Scientist: The target is a DUF4878 domain-containing protein from Ignatzschineria.

Target sequence: MFHKFKILLRTSIVGLTLFITACTPSHSPEESIQLFYESLNQQNYPELLSLFNIEENLKDPSAEAEAYEILSIIFTDLALNIQEKGGINKIEYHTIEYNSEKNRAIVRYTLYYNDGDYQFDTLVLTEDHTGFWQLTIE

Starting nanobody, numbered sequentially: QWQLVESGGGLVQAGGSLRLSCTASGFTLSKYLVGWYRQTAGNEREWVAFITQNGLTSYADSVKGRFTISRDNAKNTVYLQMNSLKPEDTAVYYCATRGGALSEPSSWGQGTPVTVSS

All structures and binding effects here are computed, not measured, and may be mistaken.

The first round is F50M+Q53T+A101Y. In the binder's CDR2, Phe50 rests on target Ile70, Ile73 and Ile74, and Gln53 hydrogen-bonds to target Asn81; in CDR3, Ala101 touches target Leu78. Could you help me understand the effect on recognition?

Colleague: Predicted recognition improves, making this the incumbent. Binder Tyr101 lies against target Ile74, Asp77 and Leu78 and, like Thr53, hydrogen-bonds to target Asp77 and Asn81. Met50 only grazes the isoleucines. Tyrosine's ring and hydroxyl plausibly suit this partly greasy, partly polar helix, but the three substitutions share the credit.

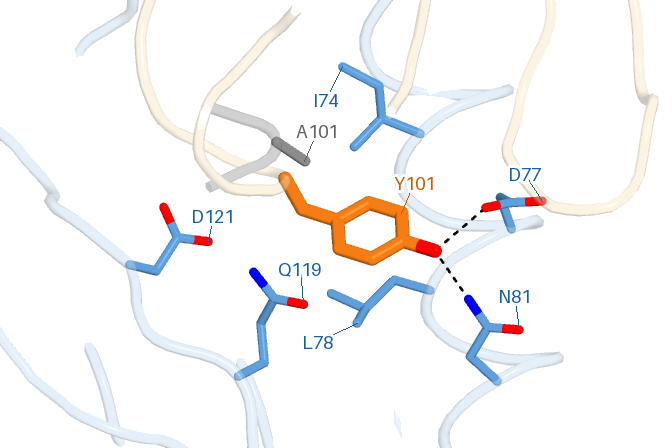
A101Y beside target Ile74, Asp77, Leu78 and Asn81, with the old side chain gray, the new orange and target residues blue. Each close-up shows one of several predicted models, with close polar atoms joined by dashes; a bond that most other predictions lack is treated as absent in the text.

Scientist: Next is L33R+L56K+G99Q. Binder Leu33, in CDR1, touches target Ile74; Leu56 covers target Ile73, Thr76 and Asp77; Gly99 brushes target Gln119 and Phe120. With only these differences, would binding remain the same?

Colleague: No, it is predicted to decrease sharply. Arg33 still meets target Ile74 and Gln99 makes a backbone hydrogen bond with target Gln119, but Lys56 keeps only target Ile73. Charged groups may be poor replacements for leucines against these isoleucines.

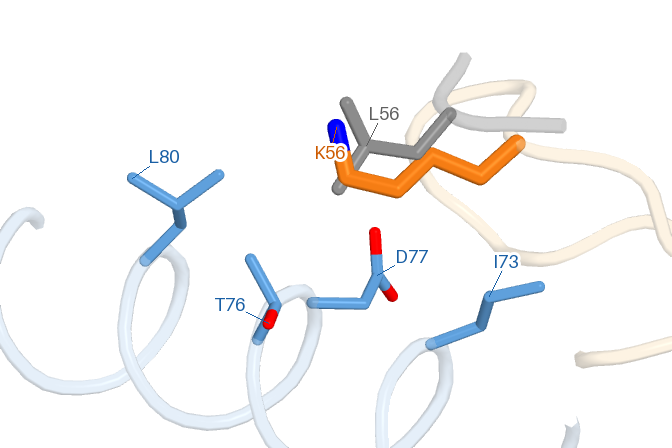
L56K with target Ile73, Thr76, Asp77 and Leu80.

Scientist: In N54S+T57I+Y101G, binder Asn54 starts out bonded to target Asp77 and Asn81, Thr57 skims target Ile73, and Tyr101 sits on the same helix. Does this variant lose affinity?

Colleague: Yes, much of the predicted affinity is lost. The binder shifts, Ser54 holds only target Asp77, and neither Ile57 nor Gly101 makes lasting contact. Losing the ring is a plausible cause, though this round cannot isolate it.

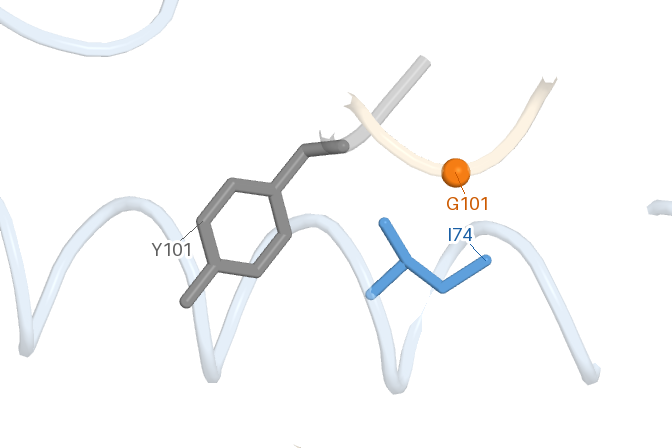
Y101G near target Ile74, with the old binder laid onto the new pose.

Scientist: Binder Glu104, in CDR3, lies against target Glu138. Is E104A a stronger binder, a weaker binder, or no change?

Colleague: A stronger binder, by prediction, and the new incumbent. Ala104 still touches target Glu138, probably benefiting from the removal of repulsion between two acids. Binder Arg98 and Ser103 also gain hydrogen bonds to the backbones of target Glu138 and Thr122, respectively.

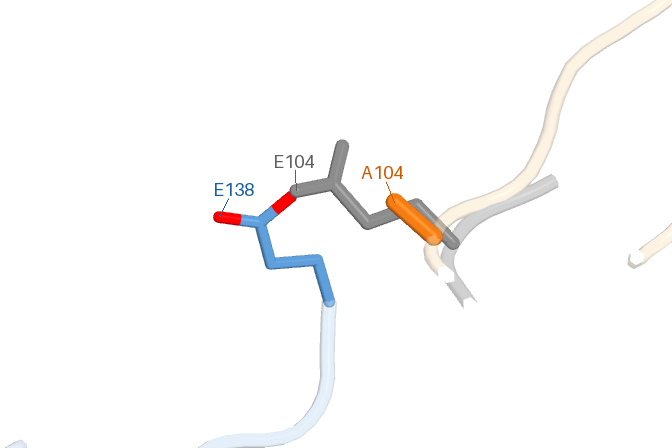
E104A beside target Glu138.

Scientist: Binder Thr57 only skims target Ile73. Verdict on T57I alone?

Colleague: Neutral in the predictions, so it is not carried forward. Ile57 finds no stable partner, suggesting that extra hydrophobic surface goes unused here.

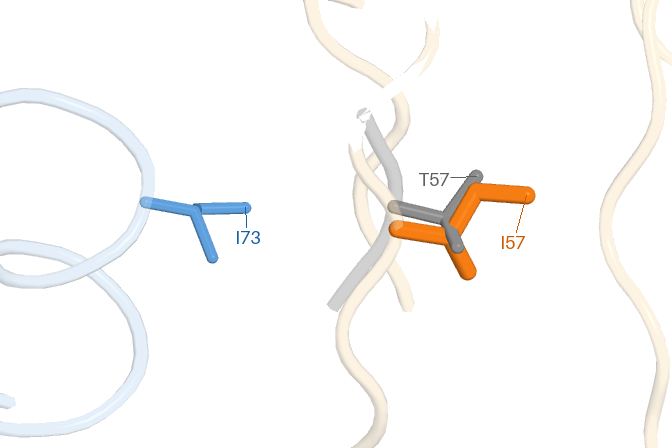
T57I with target Ile73.

Scientist: Binder Thr53 hydrogen-bonds to target Asp77 and Asn81. How does T53R affect recognition?

Colleague: Modelled recognition looks essentially the same, and the incumbent stays. Arg53 bonds to target Gln119 but approaches the like-charged target Lys85, while binder Asn54 and Tyr101 lose their bonds to target Asn81. Gains and losses may cancel.

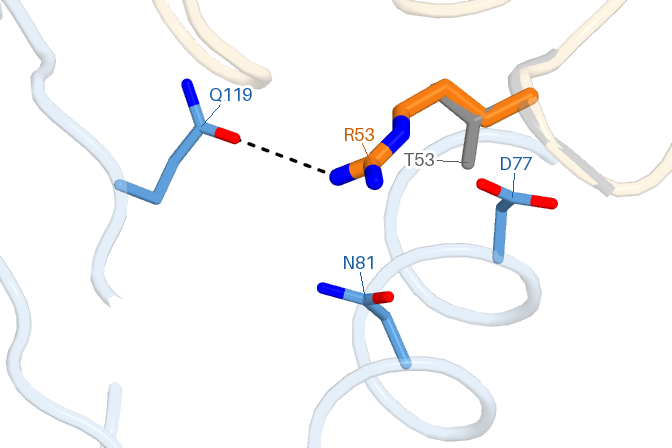
T53R with target Asp77, Asn81 and Gln119.

Scientist: T53R+G100T+P105D also replaces binder Gly100, which grazes target Gln119 through Asp121, and Pro105, which rests on target Glu138. Would binding remain the same?

Colleague: No, computed binding falls steeply. In a shifted pose, Arg53 forms a salt bridge with target Asp77, but binder Thr52 and Asn54 lose their bonds to it. Thr100 meets target Leu78, and Asp105 has no lasting partner. Since T53R alone is tolerated, suspicion falls on the CDR3 substitutions or the combination.

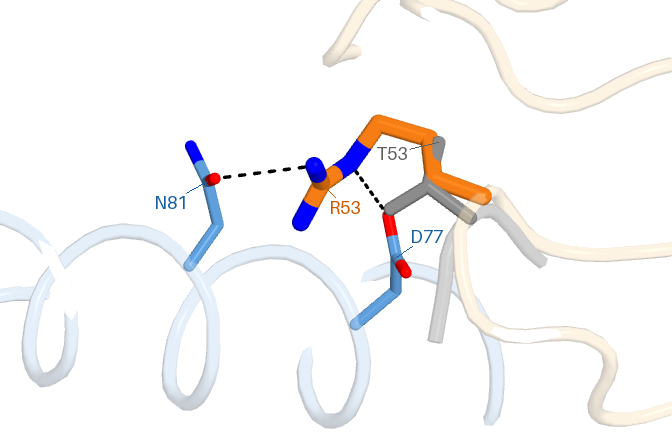
T53R with target Asp77 and Asn81.

Scientist: T53R+N54S+Y101G replaces three binder residues that each hydrogen-bond to target Asp77 and Asn81. Does it lose affinity?

Colleague: Yes, the expected loss is large. The pose moves and Arg53 pairs with target Asp77, but Ser54 scarcely reaches it, and Gly101 keeps just a backbone bond with target Asp121. One salt bridge apparently cannot replace the lost packing and hydrogen bonds.

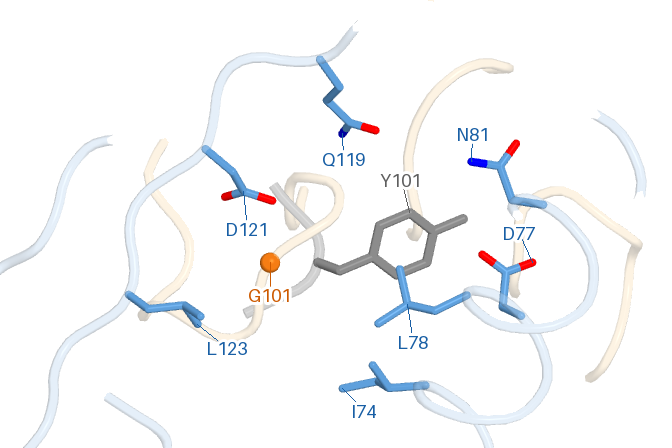
Y101G with target Ile74, Asp77, Leu78, Asn81 and Asp121.

Scientist: Binder Asn54 bonds to target Asp77 and Asn81. Which bin does N54K fall into: stronger, weaker or no change?

Colleague: No predicted change, so the incumbent stands. Lys54 lies along target Asp77, Leu80 and Asn81 and forms a salt bridge with target Glu84. That may offset the bonds to target Asn81 lost at binder positions 53, 54 and 101.

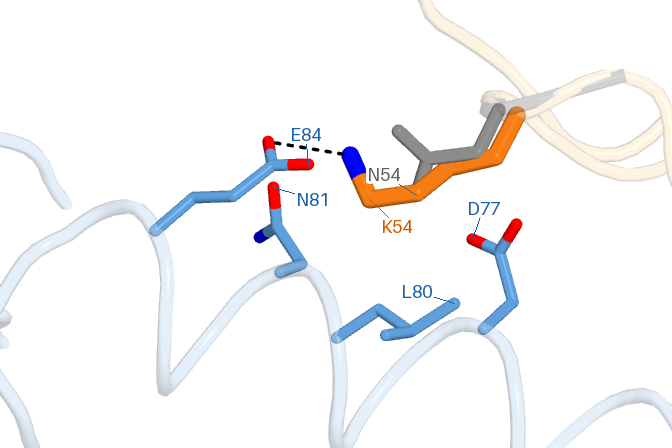
N54K with target Asp77, Leu80, Asn81 and Glu84.

Scientist: Binder Arg98, in CDR3, hydrogen-bonds to the backbone of target Glu138. Verdict on R98L?

Colleague: Strongly detrimental, as modelled. Leu98 hardly reaches that residue, and the binder repositions. Leucine's side chain offers neither a hydrogen bond nor a positive charge, so an anchor at the target's acidic end is probably lost.

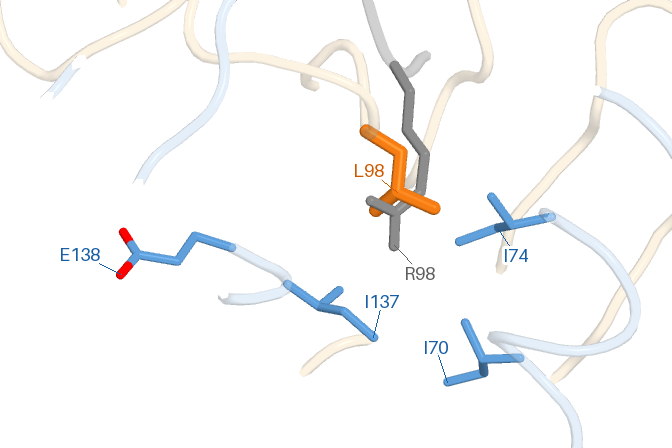
R98L with target Ile70, Ile74, Ile137 and Glu138.

Scientist: Now M50F+G99Q+Y101G. Binder Met50 touches target Ile70, Gly99 has a backbone bond with target Gln119, and Tyr101 spans the target's helix and strand. What happens to recognition?

Colleague: Predicted recognition suffers badly. Phe50 contacts target Ile70 and Ile74, Gln99 trades its bond for contact with target Asp121, and Gly101 only brushes target Ile74. Restoring phenylalanine seems unable to compensate for the CDR3 changes.

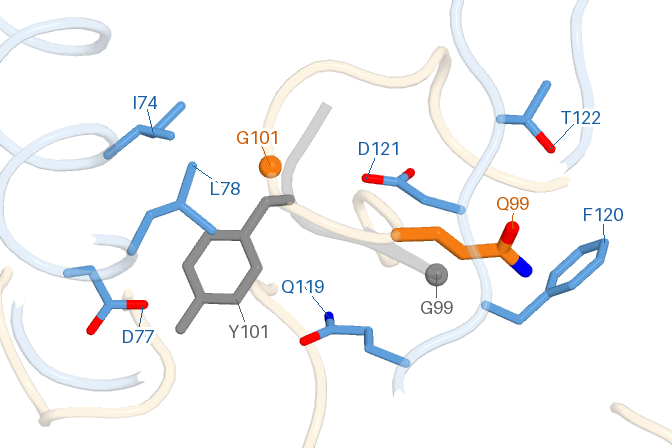
Y101G and G99Q with target Ile74, Asp77, Leu78, Gln119 and Asp121.

Scientist: Back to binder Thr53, bonded to target Asp77 and Asn81. If T53E were the only difference from the incumbent, would binding remain the same?

Colleague: Yes, it is expected to stay about level, and the incumbent is kept. Glu53 retains a bond to target Asn81 despite sitting near the negative target Asp77. The contacts don't explain why that repulsion costs so little.

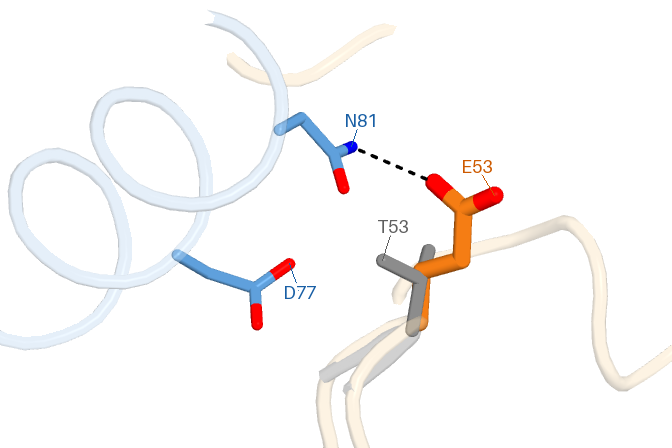
T53E with target Asp77 and Asn81.

Scientist: T53R+G99Q+P105D changes that threonine along with binder Gly99 and Pro105, which contact target Gln119 and Glu138, respectively. Is affinity lost?

Colleague: Yes, predicted affinity drops greatly. All three new residues make only glancing contact, and binder Leu102 loses its backbone bond with target Asp121. Glycine's flexibility and proline's rigidity may help shape CDR3 against the target's strand.

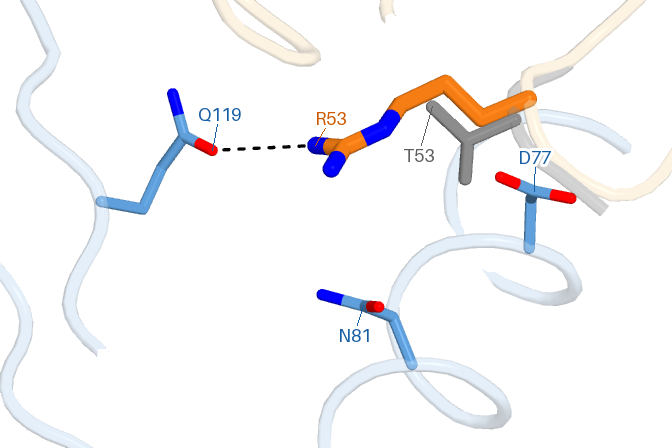
T53R near target Asp77, Asn81 and Gln119.

Scientist: Consider L33F+Y101G+P105D. Binder Leu33 and Tyr101 share target Ile74, and Pro105 touches target Glu138. Stronger, weaker or no change?

Colleague: A weaker binder, as computed. In a shifted pose, Gly101 and Asp105 make little or no contact, while Phe33 covers target Ile74, Asp77 and Leu78. Its ring may partly stand in for the missing tyrosine.

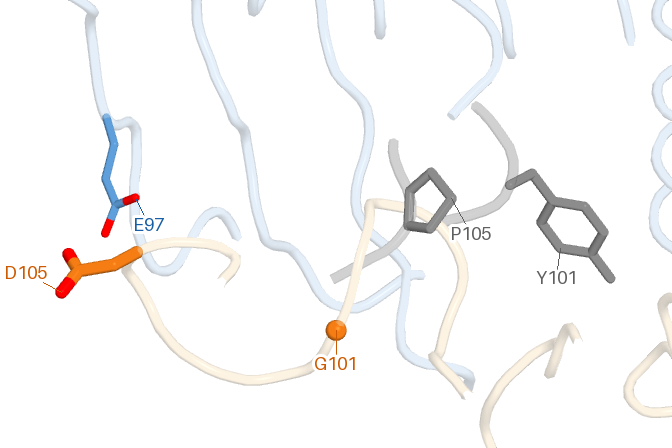
Y101G and P105D with target Glu97, the old binder laid onto the new pose.

Scientist: In N54S+S58G+Y101G, binder Asn54 and Tyr101 start out bonded to target Asp77 and Asn81, while Ser58 bonds to target Glu69 and touches target Ile73. Verdict?

Colleague: Predicted to be very detrimental. Ser54 holds target Asp77 alone, and both glycines merely graze the helix. Trimming three side chains probably leaves too little to grip it.

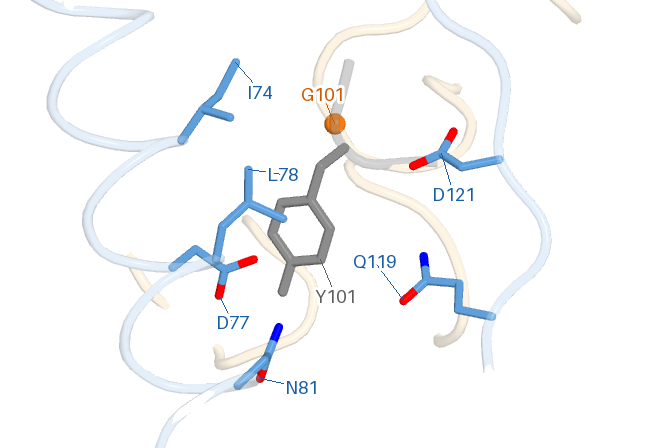
Y101G among target Ile74, Asp77, Leu78 and Asn81.

Scientist: Binder Tyr101 lies against target Ile74, Asp77, Leu78 and Gln119, and bonds to target Asp77, Asn81 and Asp121. What does Y101G alone do to recognition?

Colleague: Modelled recognition suffers severely. Gly101 retains only the backbone bond with target Asp121, and binder Leu102 and Ser103 lose theirs. This isolates the tyrosine's importance; it likely both grips the helix and steadies CDR3.

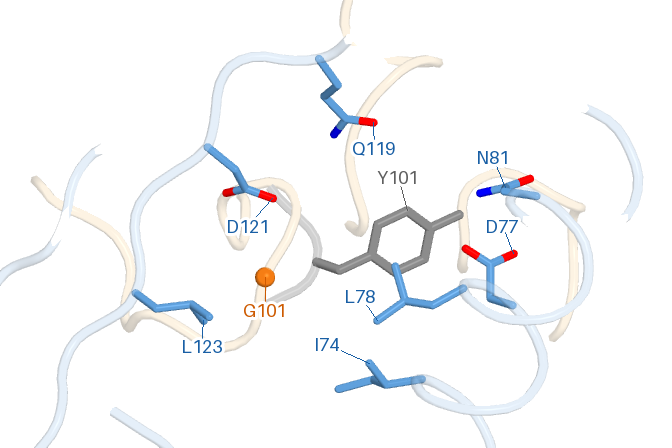
Y101G with target Ile74, Asp77, Leu78, Asn81, Gln119 and Asp121.

Scientist: Take L33V+G100T+A104K. Binder Leu33 touches target Ile74, Gly100 skims the target's strand, and Ala104 meets target Glu138. Does this variant lose affinity?

Colleague: Yes, a large loss is predicted. Val33 loses its contact, Thr100 bonds to target Asp121, and Lys104 touches target Glu138 without a salt bridge. Binder Arg98 and Leu102 each lose a hydrogen bond. Valine's shorter reach or a crowded CDR3 could be responsible.

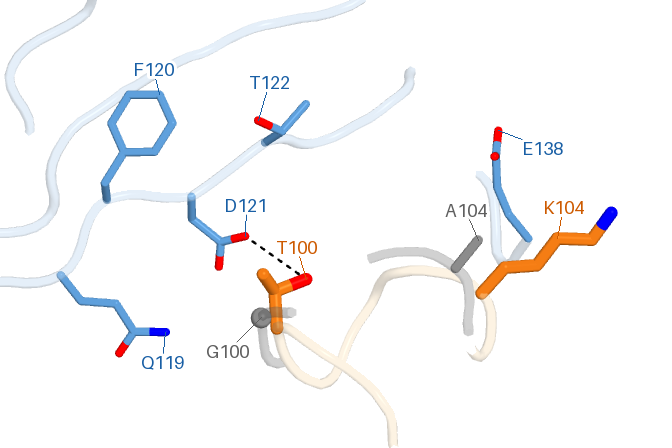
G100T and A104K with target Gln119, Phe120, Asp121, Thr122 and Glu138.

Scientist: Which design is best overall?

Colleague: The incumbent carrying F50M+Q53T+A101Y+E104A, predicted to bind far better than the start, with a confidently modelled interface.

Final sequence: QWQLVESGGGLVQAGGSLRLSCTASGFTLSKYLVGWYRQTAGNEREWVAMITTNGLTSYADSVKGRFTISRDNAKNTVYLQMNSLKPEDTAVYYCATRGGYLSAPSSWGQGTPVTVSS

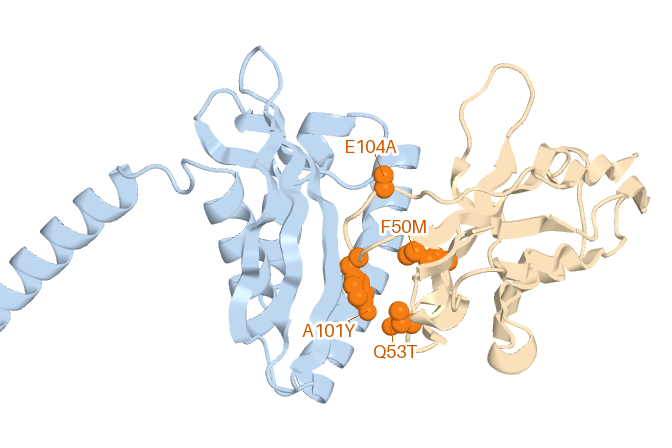
The final complex, target pale blue and binder pale orange, with side chains that differ from the start as orange spheres.

Scientist: What does this target want from a binder?

Colleague: The predictions favor tyrosine at binder position 101, combining packing on target Ile74 and Leu78 with hydrogen bonds to target Asp77 and Asn81. Near target Glu138, they favor arginine at 98 and a small, neutral residue at 104.

Binder Leu33, Trp47, Met50 and Leu56 cover the target's helical isoleucines, while Thr52, Thr53 and Asn54 bond to target Asp77, and Leu102 and Ser103 hold the target's strand. Most of those roles rest on modelled contacts rather than isolated substitutions, and positions 53, 54 and 57 tolerate the single changes tried.

The predictions argue against glycine at 101, leucine at 98 and glutamate at 104. More tentatively, since the evidence comes from combinations, they discourage replacing binder Leu33 and Leu56 with charged residues or disturbing Gly99, Gly100 and Pro105.